# Reshaping an antibody Fv against nitrogen regulatory protein P-II

The target is nitrogen regulatory protein P-II from Nitrososphaerota: MKRIDAMIPSIKRHAVVTAIMDTGAPGLTIAETRGRGSGKRPLVTAARASVRYIAEYNRTDLIIIIVDESKVQQVVNAIMNAAHTGKAGDGKIFVSTIEDIYDIATKSKSSI

The starting antibody Fv: VH: QVQLQESGPGLVKPSQTLSLTCTVSAYSITSRVNWNWIRQHPGKGLEWIGYINYFGYTKYNPSLKSRVTISRDTSKNQFSLKLSSVTAADTAVYYCARGPSSKLPPSWGQGTTLTVSS VL: DIQMTQSPSSLSASVGDRVTITCRASQNILNLLAWYQQKPGKVPKPLIYSASKLHSGVPSRFSGSGSGTDFTLTISSLQPEDVATYFCHQDYRAVNTFGAGTKLELK

This is the structural model for those sequences.
Amino acid sequence: MKRIDAMIPSIKRHAVVTAIMDTGAPGLTIAETRGRGSGKRPLVTAARASVRYIAEYNRTDLIIIIVDESKVQQVVNAIMNAAHTGKAGDGKIFVSTIEDIYDIATKSKSSI
Amino acid sequence: QVQLQESGPGLVKPSQTLSLTCTVSAYSITSRVNWNWIRQHPGKGLEWIGYINYFGYTKYNPSLKSRVTISRDTSKNQFSLKLSSVTAADTAVYYCARGPSSKLPPSWGQGTTLTVSS
Amino acid sequence: DIQMTQSPSSLSASVGDRVTITCRASQNILNLLAWYQQKPGKVPKPLIYSASKLHSGVPSRFSGSGSGTDFTLTISSLQPEDVATYFCHQDYRAVNTFGAGTKLELK
Repeated sequence: MKRIDAMIPSIKRHAVVTAIMDTGAPGLTIAETRGRGSGKRPLVTAARASVRYIAEYNRTDLIIIIVDESKVQQVVNAIMNAAHTGKAGDGKIFVSTIEDIYDIATKSKSSI
Repeated sequence: QVQLQESGPGLVKPSQTLSLTCTVSAYSITSRVNWNWIRQHPGKGLEWIGYINYFGYTKYNPSLKSRVTISRDTSKNQFSLKLSSVTAADTAVYYCARGPSSKLPPSWGQGTTLTVSS
Repeated sequence: DIQMTQSPSSLSASVGDRVTITCRASQNILNLLAWYQQKPGKVPKPLIYSASKLHSGVPSRFSGSGSGTDFTLTISSLQPEDVATYFCHQDYRAVNTFGAGTKLELK
């Protein structure tokens, strides 16, 4: 099993989630995070519309998907196609190997 | 070695609901694979009906989606197909199948013939 | 939905012939294509997964190739027991699809 971590702008959450689910991915988990990259940060309008400033951190989603090895490239491609603009801040995808999975409900090590 | 066995009525009347059960032995249906229903009309090819995954989420063939329900009973290690409002066009051999993974090939049941006739 | 187009729909060949069956996907499915063999009155049996990998117990005369949209099943030297219908299958999308099948017969 492989773990896929997609760190993307929160504004793209819906498009990315839809693309992942269309692959037949069994499920996903989303964490709302704050991130800061090396690129230019966007200007935001304060509640008093005459004031604009640069936010210290961007709103970023971490989407976690655990899939079979055979589906990794498909899911990675789906995320990239849904999130790509070609500009800085599009995000990153991290792929890692899961050594063991334990099912809390059954108190047992999960097979495959 | 995993074994899948379809069970259900051999004959169903038009407009009724078809109900089939797949009993899985020597392998848990909570394992990280998809559990499929596939059918084959007389003298025709294979038609995928849908699956239930190990989280209990389902996906259906869009042509059948309005009439199909796939469910599971983890305590009995079984998953089931219901197809509502059947017609003669639903006459087929119905298979259940464990989907493939990187470590395991797909495995199919023997199939059960269902006839829709008045 | 992804359409899977198999060619030819039927085929006759002699023992010892090299047989080639093709499957074309309506969009890129990477290597997420499987081949099945179904003999008359029997359940479909898996032959090949991930486009090119043989399942255990499948004779080495069977091979698969291709990626993306165009895929090929090859039998290097046809044997009498290879008379069957062959199906391709994709699970690249959550909605699975099978090809219509290729019926292989002896001359």

Binder residues carry H: (heavy) or L: (light), target residues have no prefix, and numbering is sequential along each chain. Every structure and outcome here is a prediction, not a measurement.

Initially, the heavy chain covers the Pro26–Gly27 loop, Met1, Ile101, Asp68, Glu69 and the C-terminal Ile112. The light chain lies along the helix carrying Ser70, Lys71, Gln73 and Gln74, and reaches Asp22 on another helix.

## 1. Light 93

L:Arg93→Lys leaves computed binding essentially unchanged. In CDR-L3, the arginine only grazes Asp22, Thr23 and Gln74, whereas lysine packs against Asp22 and forms a salt bridge. Desolvating the charges may offset their attraction. The starting design remains the current lead.

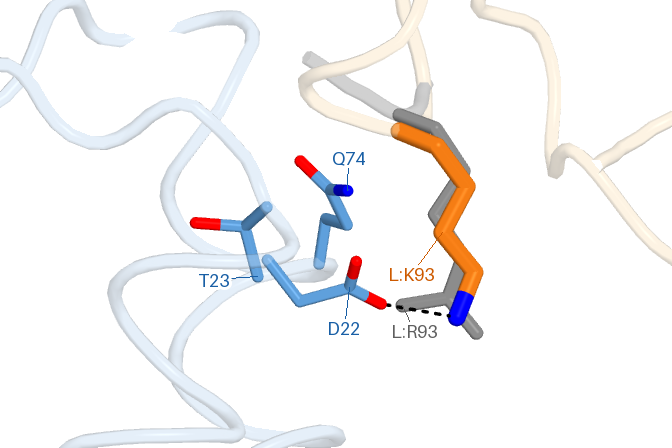
L:Arg93→Lys near Asp22, Thr23 and Gln74, with the old side chain gray, the new one orange and target residues blue. Dashes in these pictures mark polar contacts in a single prediction; the discussion ignores those that don't recur across predictions.

## 2. Light 30

With L:Leu30→Met, predicted affinity holds level. Either hydrophobic side chain rests on Gln73 and Gln74 from CDR-L1, although nearby L:Leu32 loses touch with Ser70. The change is set aside.

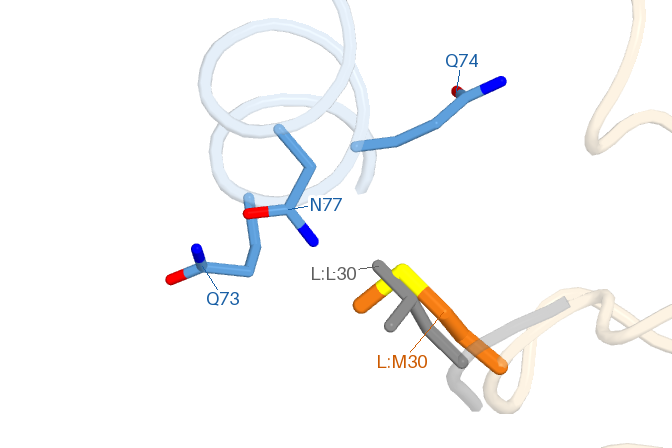
L:Leu30→Met beside Gln73, Gln74 and Asn77.

## 3. Heavy 27, 51 and 53

H:Tyr27→Ser, H:Tyr51→Trp and H:Asn53→Lys are expected to reduce affinity sharply and are discarded. The complex cannot be modelled reliably. In the current lead, H:Asn53 hydrogen-bonds to the Pro26 backbone, H:Tyr51 brushes Gly24, and H:Tyr27 makes no lasting contact. Larger CDR-H2 side chains may crowd this loop.

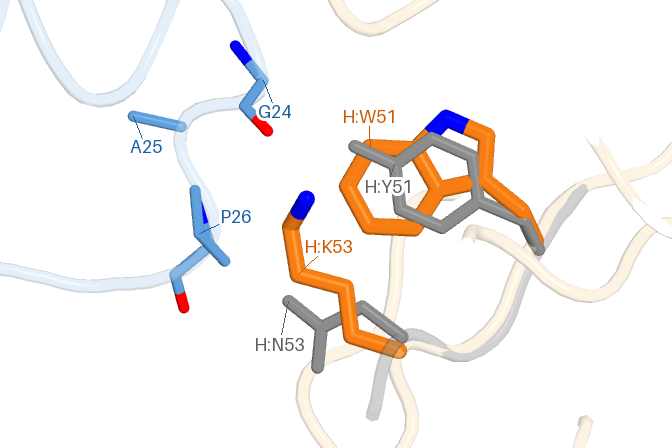
H:Asn53→Lys and H:Tyr51→Trp, overlaid on the earlier pose near Gly24, Ala25 and Pro26.

## 4. Heavy 57 and 101, light 92

Combining H:Tyr57→Gly, H:Ser101→Asp and L:Tyr92→Pro sends computed binding far down, so none is kept. Again the binding mode is uncertain. Proline removes a ring lying on Gln74 and may distort backbone that bonds to Lys71 and Gln74. Aspartate could be repelled by Asp68, and glycine gives up a glancing contact with Pro26.

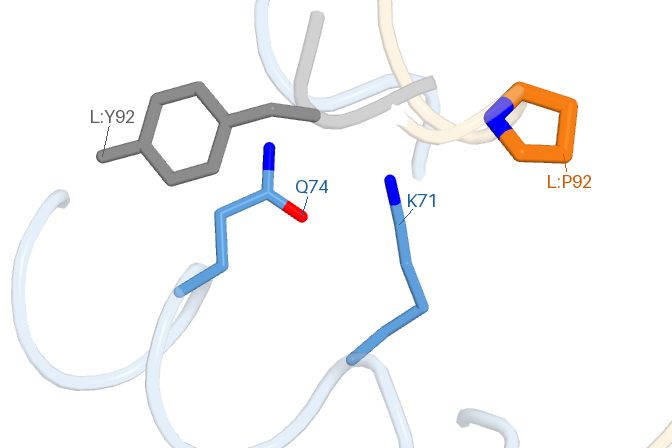
L:Tyr92→Pro, overlaid on the earlier pose near Lys71 and Gln74.

## 5. Heavy 32 and 54, light 92

H:Arg32→Trp, H:Tyr54→Met and L:Tyr92→Phe together are expected to enhance affinity, and the variant becomes the current lead. The CDR-H1 tryptophan keeps arginine's contacts with Met1 and Ile101 and adds Pro26 and Ile66. H:Met54 lets go of Pro26, while L:Phe92 preserves the tyrosine's interactions. An uncharged ring plausibly suits that hydrophobic patch, though its contribution is not isolated.

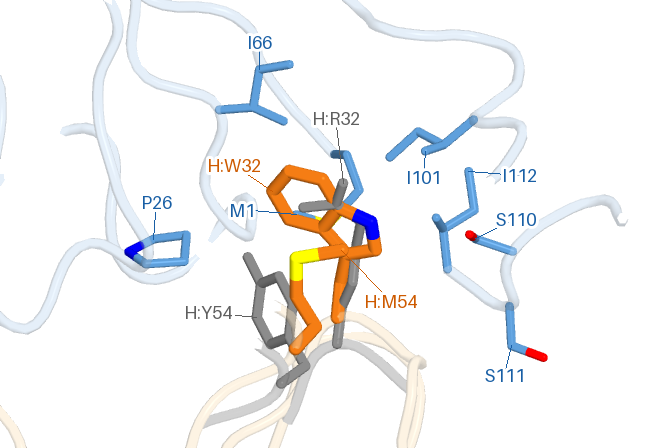
H:Arg32→Trp and H:Tyr54→Met with Met1, Pro26, Ile66 and Ile101.

## 6. Heavy 101, light 30 and 93

Computed binding goes up with H:Ser101→Met, L:Leu30→Met and L:Arg93→Lys, and all are carried forward. L:Lys93 pairs with Asp22 and L:Met30 covers Gln73 and Gln74, but both were neutral alone. H:Met101 has no stable contact here, where serine skimmed Asp68.

Elsewhere, H:Asn34 gains a hydrogen bond to the Gly24 backbone and packs against Pro26, which H:Phe55 releases. H:Trp32 trades Met1 and Ile101 for Gly27. The benefit may come from this resettling.

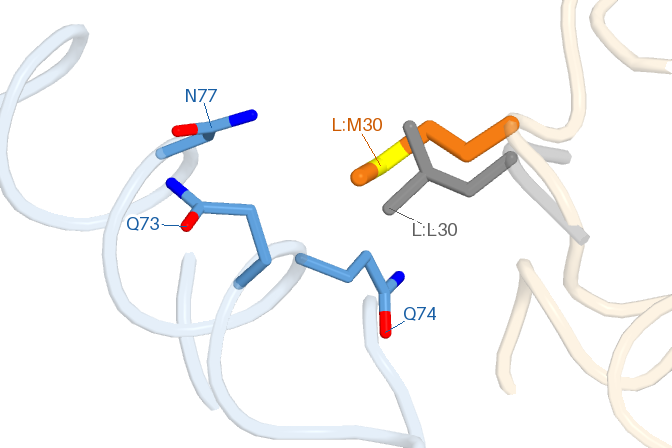
L:Leu30→Met against Gln73, Gln74 and Asn77.

## 7. Heavy 56 and 99

The pair H:Gly56→Glu and H:Gly99→Pro is expected to enhance affinity and joins the current lead. Neither position engages the target before or after, so contacts offer no explanation. Replacing glycines might steady CDR-H2 and CDR-H3.

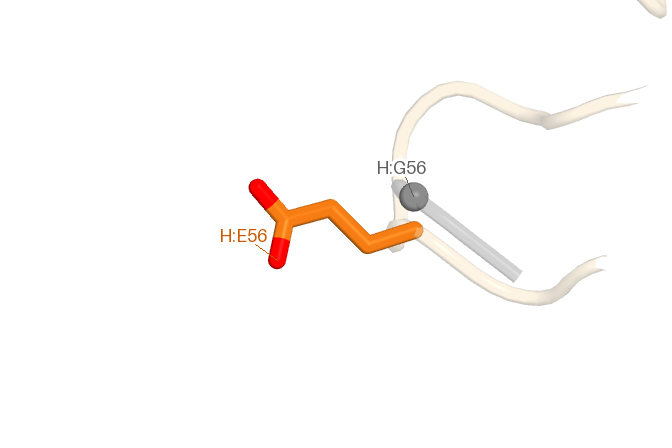
H:Gly56→Glu, with no target residue close enough to draw.

## 8. Light 92

Reverting with L:Phe92→Tyr makes no real difference to computed binding. Both residues lie on Gln74 and bond to it through their backbone, so the hydroxyl appears dispensable. Phenylalanine stays.

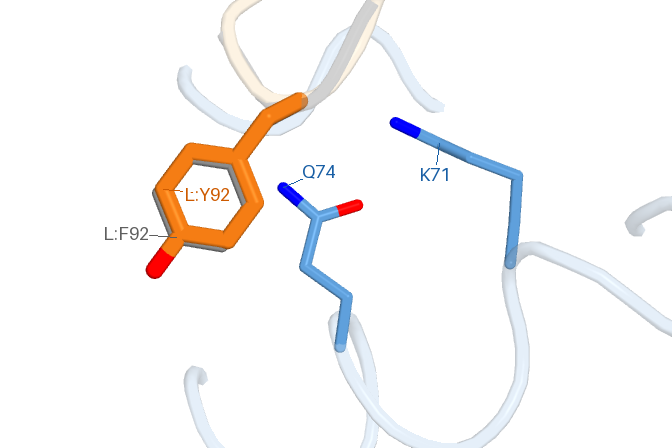
L:Phe92→Tyr beside Lys71 and Gln74.

## 9. Heavy 32

H:Trp32→Pro is expected to leave affinity about the same. Tryptophan covers Gly27, Leu28 and Ile66; proline keeps Ile66 and takes up Met1 and Ile101. H:Met101 also reaches Met1, while H:Asn53 loses its Pro26 hydrogen bond. The patch seems to accept quite different nonpolar shapes. Tryptophan is retained.

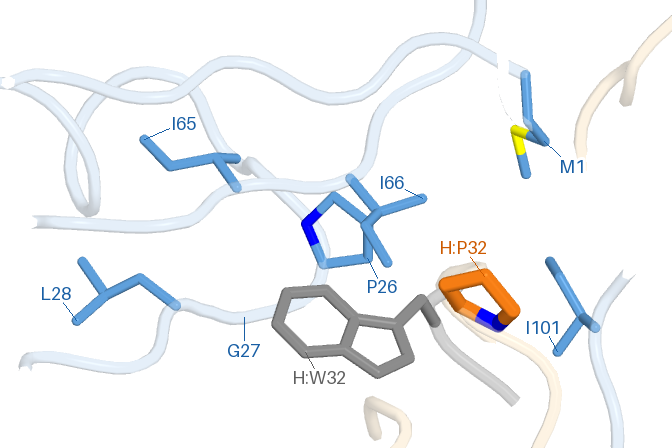
H:Trp32→Pro among Met1, Gly27, Leu28, Ile66 and Ile101.

## 10. Heavy 33 and 53

With H:Val33→Phe and H:Asn53→Met, computed binding goes down and the current lead stands. Phenylalanine reaches Ile112, where valine merely skirted Pro26. Methionine packs against Met21 and Pro26 but cannot make asparagine's side-chain hydrogen bond. H:Phe55 leaves Gly27, while H:Tyr27 and H:Met54 gain contacts. That hydrogen bond disappeared without cost in trial 9, so these contacts leave the decline unexplained.

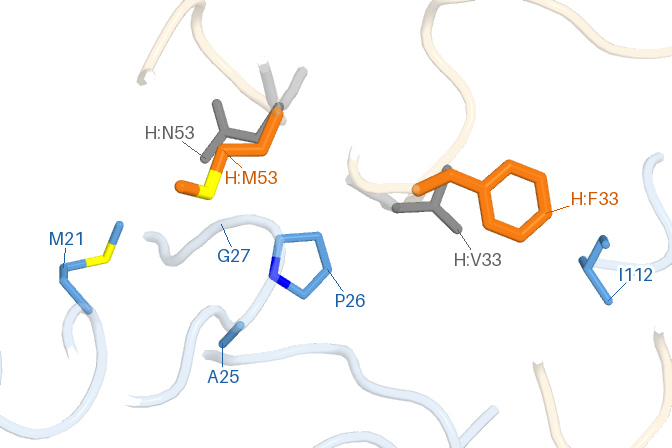
H:Asn53→Met and H:Val33→Phe with Met21, Pro26, Gly27 and Ile112.

## 11. Heavy 102

Computed binding holds steady with H:Ser102→Asp, which is not adopted. This CDR-H3 residue exchanges its backbone hydrogen bond to Asp68 for packing against Met1 and Ile112. The new contacts may compensate for the lost bond.

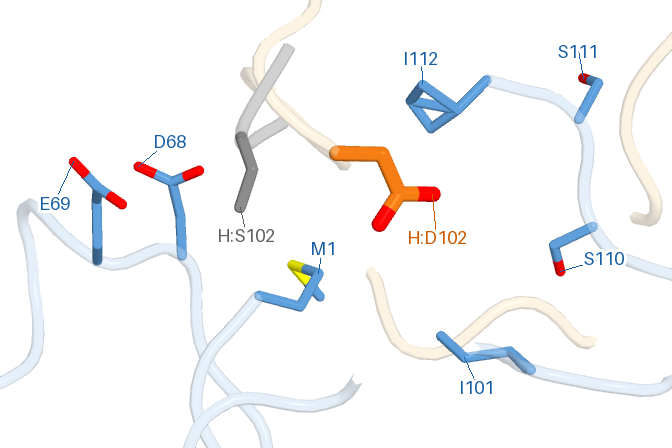
H:Ser102→Asp near Met1, Asp68, Glu69 and Ile112.

## 12. Heavy 30

H:Thr30→Tyr is expected to enhance affinity and enters the current lead. Threonine grazes Asp103, and tyrosine has no persistent contact. However, H:Tyr27 and H:Ser31 now pack against Ile112, and the serine hydrogen-bonds to its backbone, while H:Asn53 loses its bond to Pro26. The effect looks indirect, with CDR-H1 settling against the target's tail.

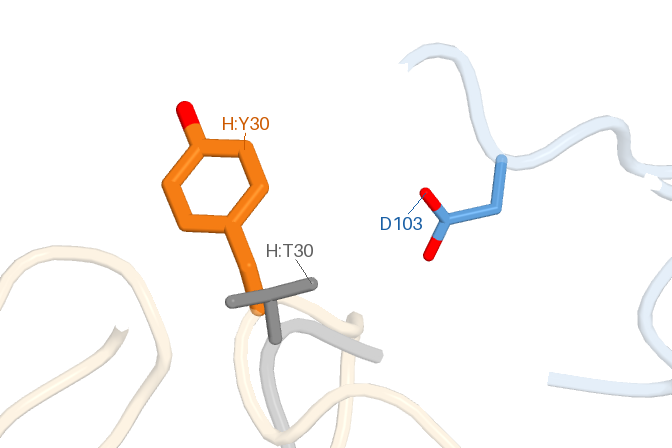
H:Thr30→Tyr near Asp103.

## 13. Heavy 51, 57 and 102

Computed binding goes down steeply with H:Tyr51→Gln, H:Tyr57→Leu and H:Ser102→Ala, and the set is dropped. Glutamine brushes Gly24 as tyrosine did, and alanine keeps serine's contacts with Asp68 and Glu69. Leucine largely loses the packing against Met21, and H:Tyr27 and H:Ser31 release Ile112. These losses may outweigh the restored H:Asn53–Pro26 hydrogen bond.

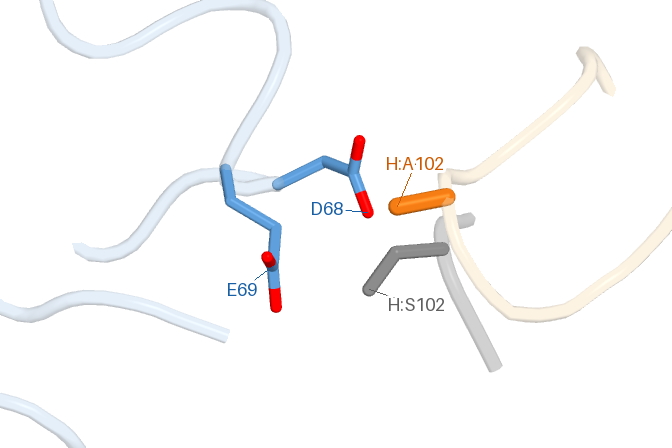
H:Ser102→Ala beside Asp68 and Glu69.

## 14. Heavy 27 and 57, light 50

H:Tyr27→Glu, H:Tyr57→Trp and L:Ser50→Trp are expected to reduce affinity and are left behind. H:Trp57 adds Leu28 to its Met21 contact, and L:Trp50 turns a marginal approach to Ser70 into packing and a hydrogen bond. But glutamate gives up tyrosine's bond to Ser111 and most of its contact with Ile112. H:Ser31 loses its Ile112 bond, and H:Trp32 leaves Pro26 and Leu28. A loosened CDR-H1 may be responsible.

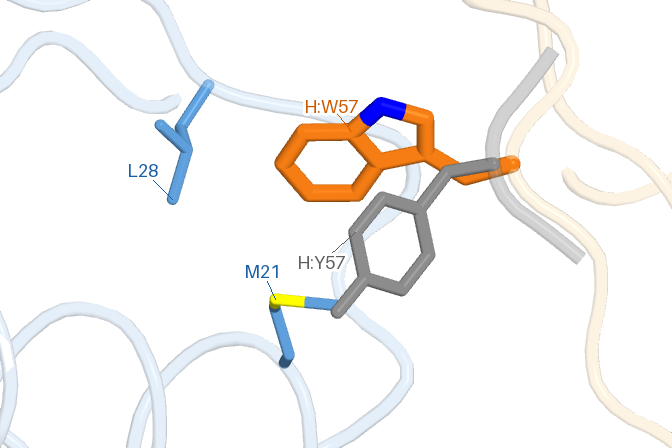
H:Tyr57→Trp against Met21 and Leu28.

## 15. Heavy 32 and 102, light 94

For H:Trp32→Phe, H:Ser102→Tyr and L:Ala94→Pro, computed binding goes down, so the current lead is kept. Tryptophan spans Pro26 through Thr29 plus Ile66, while phenylalanine retains only Ile66. H:Tyr102 exchanges Asp68 and Glu69 for Met1. L:Pro94 packs along Asp22 to Gly24 but, lacking an amide hydrogen, forfeits alanine's backbone bond to Asp22. H:Tyr27 and H:Ser31 also release Ile112. Any of these could contribute.

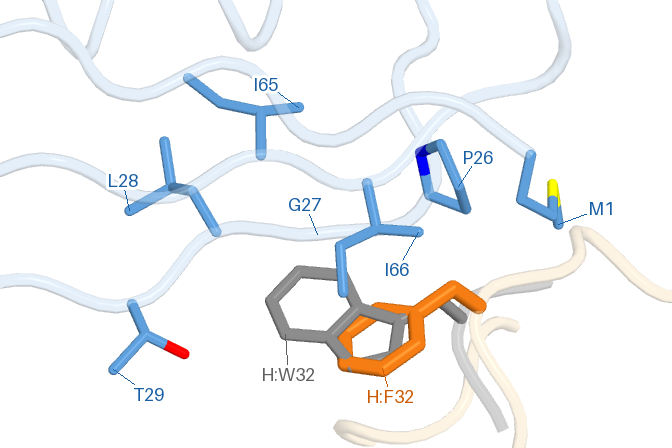
H:Trp32→Phe near Pro26, Gly27, Leu28, Thr29 and Ile66.

## 16. Heavy 28, 53 and 102

H:Ser28→Pro, H:Asn53→Asp and H:Ser102→Phe are expected to reduce affinity and are not taken up. Proline, like serine, stays peripheral near Asp103, and aspartate still lies against Pro26. Phenylalanine keeps the backbone bond to Asp68 but loses Glu69. H:Ser31 leaves Ile112 and H:Trp32 leaves Pro26, again suggesting a disturbed CDR-H1.

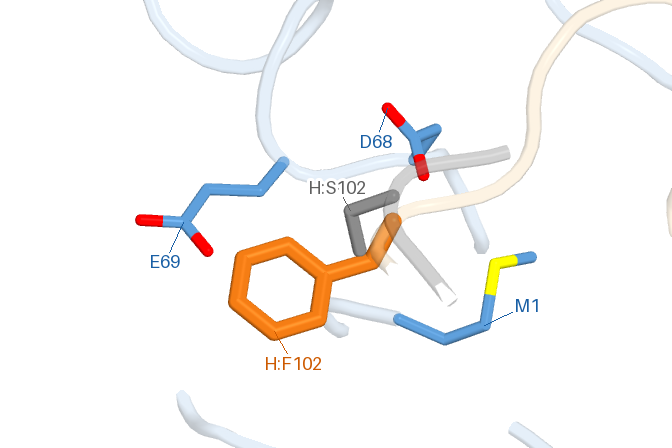
H:Ser102→Phe near Met1, Asp68 and Glu69.

## What the target wants

The best design comes from trial 12 and includes the changes of trials 5, 6 and 7. Its interface is confidently modelled, and it is expected to bind far better than the start.

Its sequence: VH: QVQLQESGPGLVKPSQTLSLTCTVSAYSIYSWVNWNWIRQHPGKGLEWIGYINMFEYTKYNPSLKSRVTISRDTSKNQFSLKLSSVTAADTAVYYCARPPMSKLPPSWGQGTTLTVSS VL: DIQMTQSPSSLSASVGDRVTITCRASQNIMNLLAWYQQKPGKVPKPLIYSASKLHSGVPSRFSGSGSGTDFTLTISSLQPEDVATYFCHQDFKAVNTFGAGTKLELK

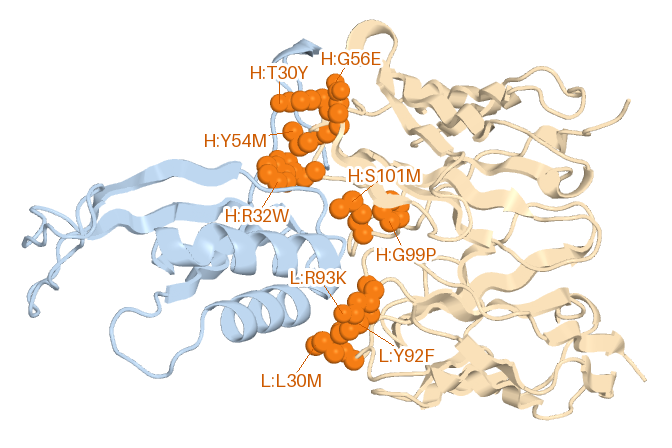
The final complex, with the target pale blue, the binder pale orange and changed side chains as orange spheres.

The predictions favor a nonpolar residue at H:32, either tryptophan or proline, over Ile66. Around the neighboring loop, H:Asn34 bonds to the Gly24 backbone, H:Asn53 covers Pro26, and the rings of H:Phe55 and H:Tyr57 meet Gly27 and Met21. They also favor holding the tail with H:Tyr27 and H:Ser31, apparently helped by H:Tyr30; every later variant loses the serine's bond to Ile112 and fares worse. In CDR-H3, H:Met101 packs against Met1, Asp68 and Ile112, and H:102 accepts serine or aspartate.

On the light chain, the models favor leucine or methionine at L:30 and an aromatic ring at L:92, both against Gln74. The backbones of L:Asp91, L:Phe92 and L:Ala94 bond to Lys71, Gln74 and Asp22, while the L:Lys93 salt bridge appears optional.

The predictions argue for caution with proline at L:92 or L:94, aromatics at H:102, and replacing H:Tyr27, H:Tyr51, H:Asn53 or H:Tyr57. Each was tested only in combination, so individual blame remains uncertain.